Substitutions in a minibinder against a DUF222 domain-containing protein

The target was a DUF222 domain-containing protein from Actinomycetes.

Target sequence: MNNVGVVITEAHRAENELGTELLRVADRQLTDHEVHHLAGDLARWSHQHVRALAVTGRRFGLDLDPEPEHDSALRAAVRQKGSELLGRHHTPALLLLRDLRRIHVLAAGVSLDWELLAQAAQAMRDSDLLALTQRCHPQTLRQMRWANAKLKESAPQIVVTG

Starting binder sequence: GDEDRRELERLLRAMIRYAIELFREIIALIIAIRHHHDHDSEEYRRLKRQLRRAIRNFYDSLEDIVFLYILLPIEDWRQRNQ

Predicted complex (target, then binder):
Amino acid sequence: MNNVGVVITEAHRAENELGTELLRVADRQLTDHEVHHLAGDLARWSHQHVRALAVTGRRFGLDLDPEPEHDSALRAAVRQKGSELLGRHHTPALLLLRDLRRIHVLAAGVSLDWELLAQAAQAMRDSDLLALTQRCHPQTLRQMRWANAKLKESAPQIVVTG
Amino acid sequence: GDEDRRELERLLRAMIRYAIELFREIIALIIAIRHHHDHDSEEYRRLKRQLRRAIRNFYDSLEDIVFLYILLPIEDWRQRNQ
């Protein structure tokens, strides 16, 4: 596997992690309808990126799984119950800030992976890989910007007054 | 309360059963892959992807078992100190 294949493999792993975390955050925020629905929509972008990376990776000899990772119903139930019980000891607002921080960090790593792939695609004159990066990277940046914007909205009330 | 504790115990038992089934699936996949004659076939690649997925799911289930095992004494402490 060449170095481009290593980066594709890392991007695939990182997008799976980001998509899974966005869905977990959506499931934890049933009463915050904005977070619930928007985090789910953003996770769909990461799932599309996972599929595209697996398809593209075949040209580089990779056998990546095009099916996005997801929690089973049982795992989802375990995490929901844990969130309920642990949330009784911590303010729900602080937990949201921690979730947003984690999403931002994960998306930043994915963004760097797309940047590496774009630079590699240009150096190799691989127009299909470049087109993929041009389609996916802006969506990753929007995932980052969403987390930052939601944090800016929420942090003054939670950190200062709460 | 008592309902939360009973639910945690039920989830723990279900997760252990799930982990056992994943272990059986892993063994079956290893055997199928070992007996597959055409390593360039799509079926062989599919079996290997299934095995990687099953192994990942197995480790995830172990993490959840540990998580549930930790939550039980925390819930017991909370009931005593409500």

All structures and outcomes here were predicted by computation and judged at the interface, not measured.

The first mutant, L11V+A14S+R52K+L68K, ranked far lower than the starting design, which remained the template, the best design so far. In the binder's first helix, L11 had rested against target A77, V78 and K81, and A14 against target L74. In its second helix, R52 had formed a salt bridge and a backbone hydrogen bond with target D63, while L68 had touched target V78. The mutant could not be placed reliably, so its contacts were unknown. Shortening one nonpolar side chain and making others polar or charged probably disrupted the packing.

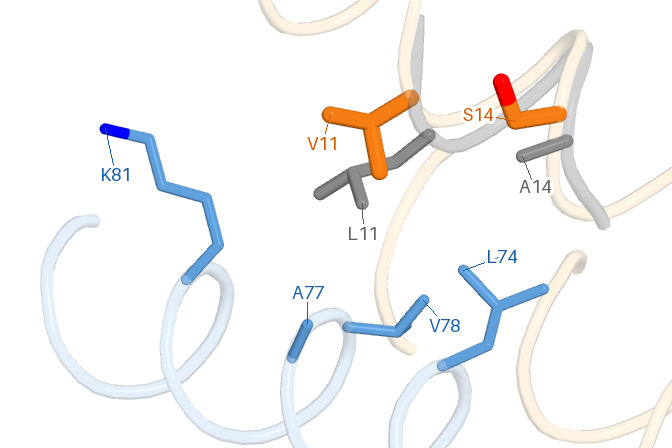
Binder L11V and A14S overlaid on the template's pose near target L74, A77, V78 and K81, with old side chains gray, new ones orange and target residues blue. Only one of the repeated predictions is pictured each time, with dashes for its possible hydrogen bonds; only those that persist from model to model count as bonds in the text.

M15A+K48R+N57H+F67Y was predicted to bind better and became the template. Binder M15 had lain against target L74 and R75, whereas alanine only grazed L74. Binder Y67 kept the ring's contact with target V78 and G82 but lost L86, and binder positions 48 and 57 had no lasting contacts before or after. Elsewhere, binder D60 gained a backbone hydrogen bond with target R75, and binder R49 stopped packing against target D63. These mixed changes did not clearly explain the gain.

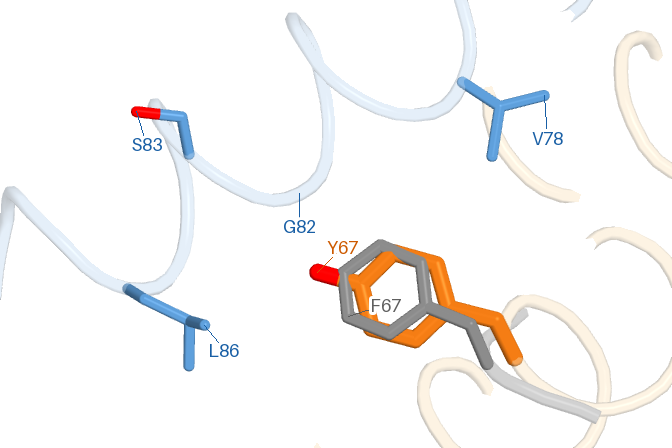
Binder F67Y beside target V78, G82, S83 and L86.

L8F+A15F+Y67N was expected to reduce affinity greatly and was dropped. In the template, binder L8 touched target L85, binder A15 brushed target L74, and binder Y67 covered target V78 and G82. No dependable model of the new complex emerged. The phenylalanines may have crowded the first helix, and a small, polar asparagine would be a poor stand-in for a ring on a nonpolar surface.

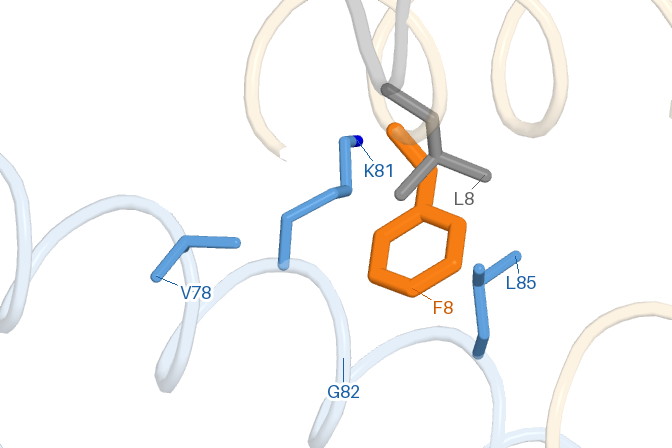
Binder L8F with target V78, K81, G82 and L85.

The mutant L8M+R49K+Y67W ranked far below the template. Its position on the target was uncertain, leaving only the old contacts as a guide: binder L8 with target L85, binder R49 with target D63 and D65, and binder Y67 with target V78 and G82. Each substitution kept its broad chemical class, which suggested that shape mattered too. Tryptophan may have been too bulky at position 67, but it was not tested alone.

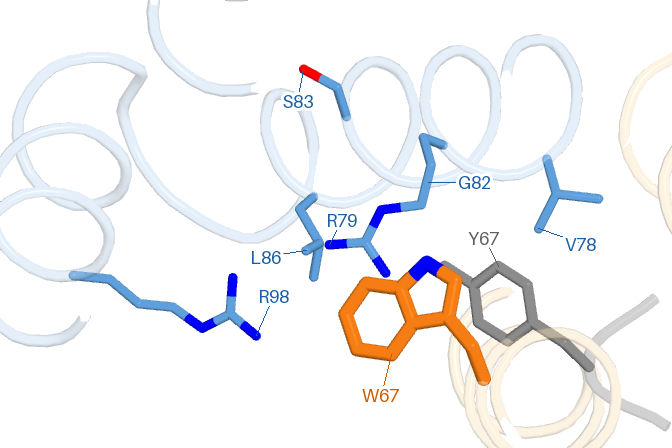
Binder Y67W among target V78, R79, G82, S83, L86 and R98.

With D4A+E63Q+L68N, the binder was predicted to bind much worse, and the template stood. Binder D4 had formed salt bridges with target K81 and R88, binder E63 had paired with target R75, and binder L68 had met target V78. The new contacts could not be established. Removing acids that faced a basic helix, while making a nonpolar contact polar, plausibly cost both charge pairing and packing.

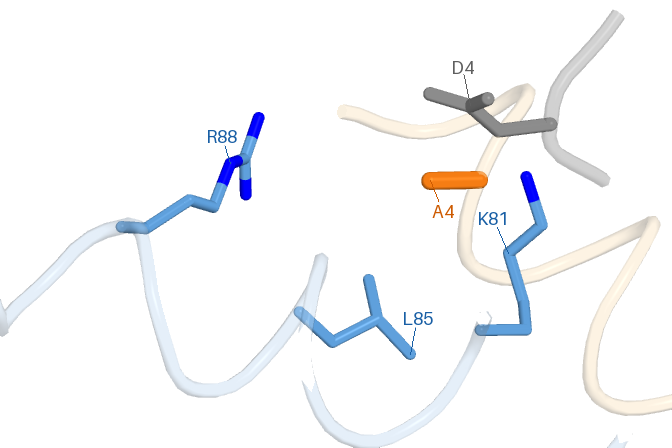
Binder D4A near target K81, L85 and R88.

L8I+H36V+R49W ranked higher, and all three substitutions were carried forward. Binder R49 had paired with target D63 and touched D65, but it also sat near the like charge of target R58. Tryptophan removed that charge, lay along the target loop from D63 through P66, and hydrogen bonded to D63, while binder R48 took up a salt bridge with that aspartate. Binder I8 kept target L85 and added K81; binder position 36, in a loop, stayed out of contact. The broader coverage of the target loop was a likely, though unisolated, source of the gain. It came despite binder D4, L11 and A14 losing target R88, V78 and L74, respectively.

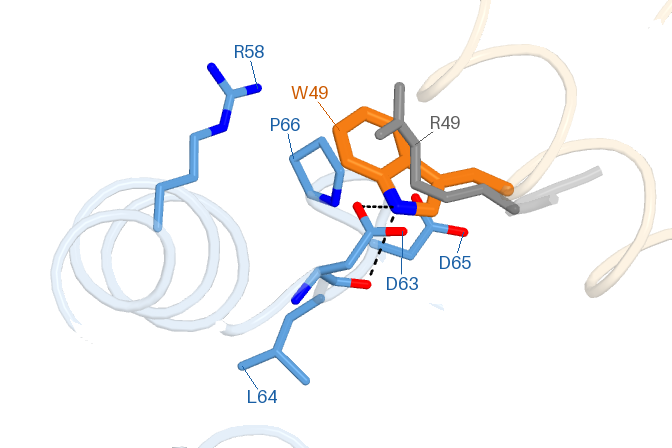
Binder R49W with target R58, D63, L64, D65 and P66.

D60Q+P73A+Q79A was expected to enhance affinity and became the next template. Binder Q60 still leaned against target R75 but lacked the aspartate's salt bridge. Neither position 73 nor 79 of the binder held a steady contact in either form, and binder A14 regained target L74. Since binder E63 and D64 also paired with target R75, another acid may have been unnecessary, although the contacts did not settle why the mutant improved.

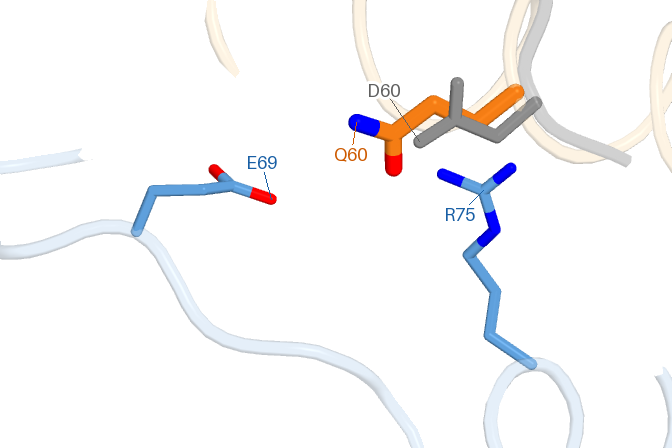
Binder D60Q beside target E69 and R75.

For D4F+H57Y+I74R, the ranking was far lower, so the template was kept. Binder F4 touched target K81, E84 and L85 but could not keep the salt bridge to K81. Binder Y57 gained a hydrogen bond to the backbone of target H70, and binder R74 pressed against target L86, which isoleucine had only skimmed. Meanwhile, binder I8 lost target L85, binder A14 lost target L74, and binder R78 lost its hydrogen bond to the target's L85 backbone. The new contacts apparently did not make up for the established ones.

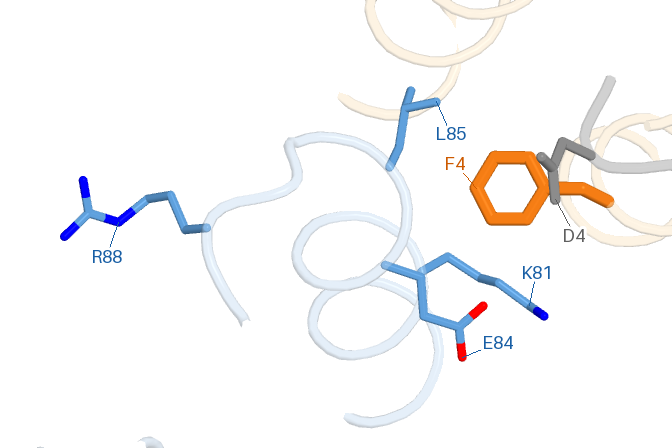
Binder D4F with target K81, E84, L85 and R88.

L11M+R53Y+Y67I was predicted to bind far worse and was set aside. Binder M11 kept target A77 and K81 and added V78. However, binder Y53 gave up arginine's salt bridge with target D65 and its contact with E67, and binder I67 reached only target V78, where tyrosine had also covered G82 and L86. Binder I8 and A14 lost target K81 and L74, respectively. Losing the charge pair and the ring probably outweighed the gains, which included a backbone hydrogen bond between binder Q60 and target R75.

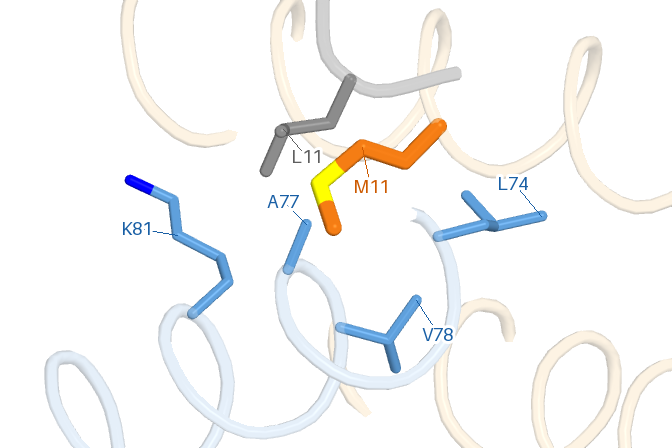
Binder L11M near target L74, A77, V78 and K81.

L11Q+Y18D+D64Q+Y67G ranked far lower than the template and yielded no trustworthy arrangement on the target. Binder L11 had met target A77 and K81, binder Y18 had covered target L74, and binder Y67 had spanned target V78, G82 and L86. Glutamine, aspartate and glycine offered much less nonpolar surface, while D64Q removed a charge paired with target R75. Together they probably stripped away much of the surface that fitted the target helix.

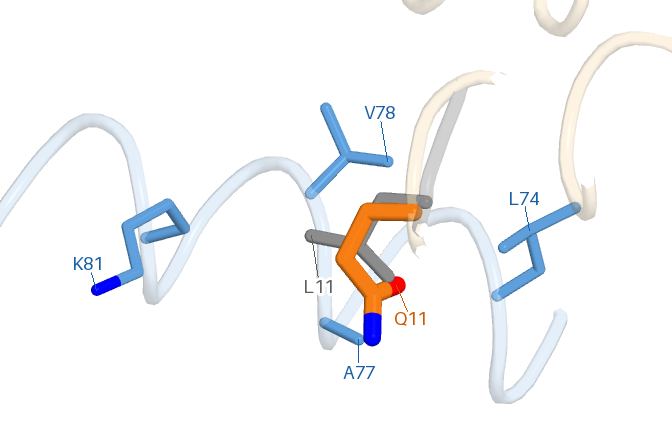
Binder L11Q overlaid on the template's pose, with target L74, A77, V78 and K81.

The substitutions L11R+Y18F+R52K+E75R were expected to reduce affinity sharply and were not retained. The resulting complex was too uncertain to interpret. Arginine at binder position 11 would put a positive charge where leucine had lain against target K81, a plausible source of repulsion. The other changes could also have contributed, since binder Y18 had touched target L74, binder R52 had bonded to target D63, and binder E75 had brushed target L85.

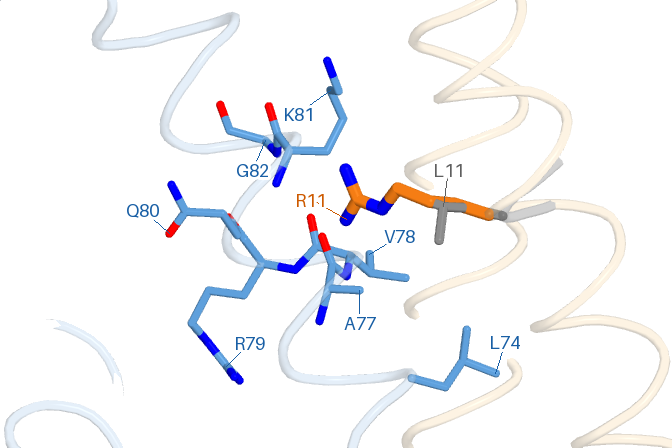
Binder L11R overlaid on the template's pose, with target L74 and A77 through G82.

R46E+S61A+Y67F ranked about level with the template and did not replace it. Binder F67 covered target V78, G82 and L86 just as tyrosine had. Binder positions 46 and 61 remained without steady contacts, and binder A14 lost target L74. The result suggested that the ring at position 67 mattered more than its hydroxyl, and cautioned against crediting F67Y for the earlier gain.

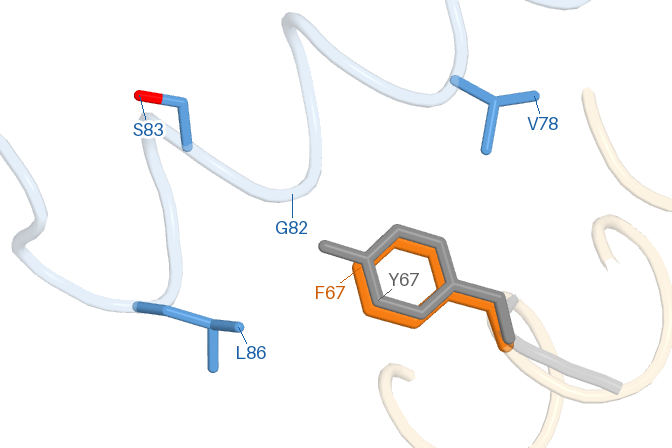
Binder Y67F beside target V78, G82, S83 and L86.

E42W+R52L+E75Q was predicted to bind worse, leaving the template unchanged. Binder E42 had formed a salt bridge with target R58, and binder R52 had held both the side chain and backbone of target D63; neither replacement kept a steady contact. Binder Q75, like the glutamate, only grazed target L85. Binder R48 also lost its bridge to target D63, although binder R53 gained one to target E67. Weaker charge pairing at this end of the site was the likely cause.

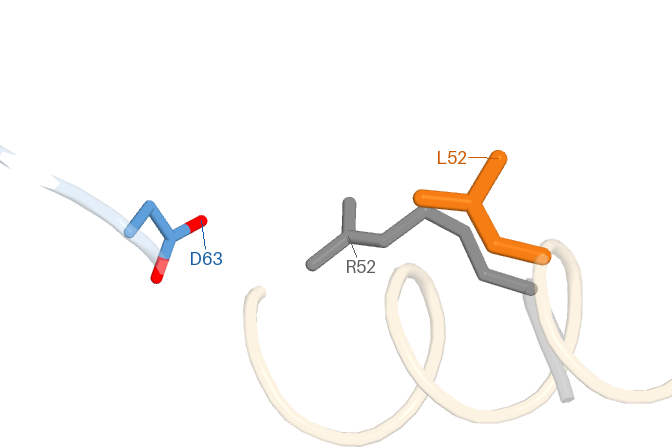
Binder R52L next to target D63.

The mutant L11V+E63W+Y67R+L71P ranked much lower and was discarded. Binder V11 kept target A77 but traded K81 for V78, and binder W63 lost the salt bridge to target R75. Binder R67 abandoned the ring's contacts and brought a positive charge near that same arginine. Binder P71 retained target L85 but not G82 or L86, and proline also tends to disrupt helices. With binder D4 and A14 losing their contacts too, no single substitution could be blamed.

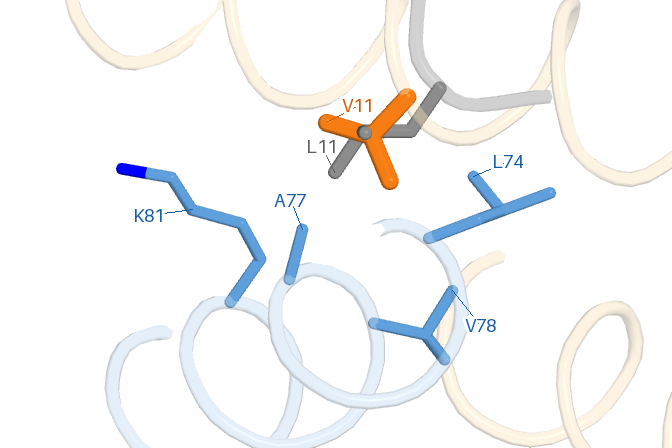
Binder L11V with target L74, A77, V78 and K81.

D4Y+R56N+Q60N was expected to reduce affinity and was not adopted. Binder Y4 lay against target K81 and L85 and hydrogen bonded to their backbones, but gave up the salt bridge to K81. Binder N56 lost arginine's packing and salt bridge with target E69, while binder N60 added a hydrogen bond to target R75. Binder I8 lost target K81 and L85, and binder W49 lost a hydrogen bond to target D63. The added hydrogen bonds seemed insufficient to offset these losses.

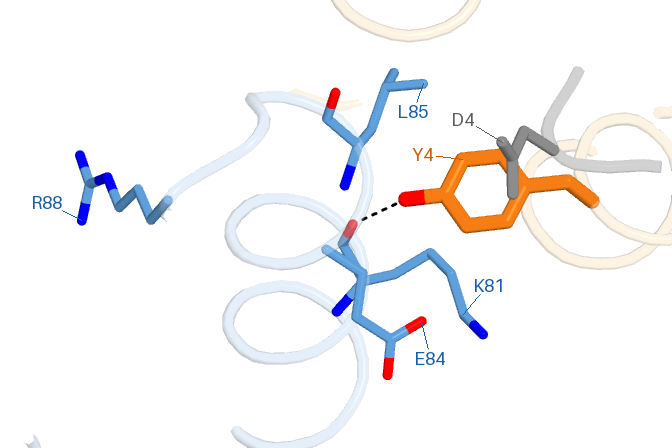
Binder D4Y near target K81, E84, L85 and R88.

The best design overall was the template established by the seventh mutant. It carried L8I+M15A+H36V+K48R+R49W+N57H+D60Q+F67Y+P73A+Q79A, ranked far higher than the starting design, and had a confidently predicted interface.

Final binder sequence: GDEDRREIERLLRAAIRYAIELFREIIALIIAIRHVHDHDSEEYRRLRWQLRRAIRHFYQSLEDIVYLYILLAIEDWRARNQ

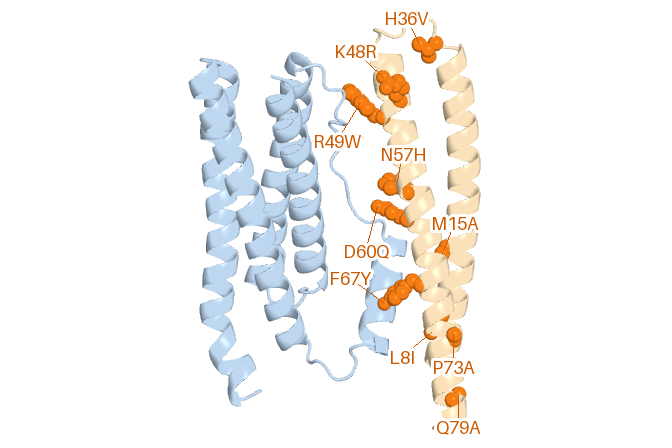
The whole final complex, with the target pale blue, the binder pale orange and side chains that differ from the start as orange spheres.

The predictions favored a nonpolar binder face against the target helix from L74 to L86, although every mutant combined substitutions, so preferences at single positions remained inferences. That face used aliphatic side chains at I8, L11, L68 and L71, a small A14, an aromatic Y18, and tyrosine or phenylalanine at position 67 over target V78, G82 and L86. Acids flanked it, with binder D4 and E7 facing target K81, and binder E63 and D64 facing target R75. Neutral glutamine sufficed at binder position 60.

Along the target's acidic loop, the predictions favored a broad tryptophan at binder position 49, surrounded by arginines: R48 and R52 for target D63, R53 for target D65, and R56 for target E69. Binder E42 complemented target R58 nearby. The changes to avoid, judging by the mutants that ranked lower, were replacing binder L11, making position 68 polar, putting a nonaromatic residue or tryptophan at 67, placing proline at 71, and giving up the charge pairs at 4, 52, 53 or 56, even in exchange for new contacts.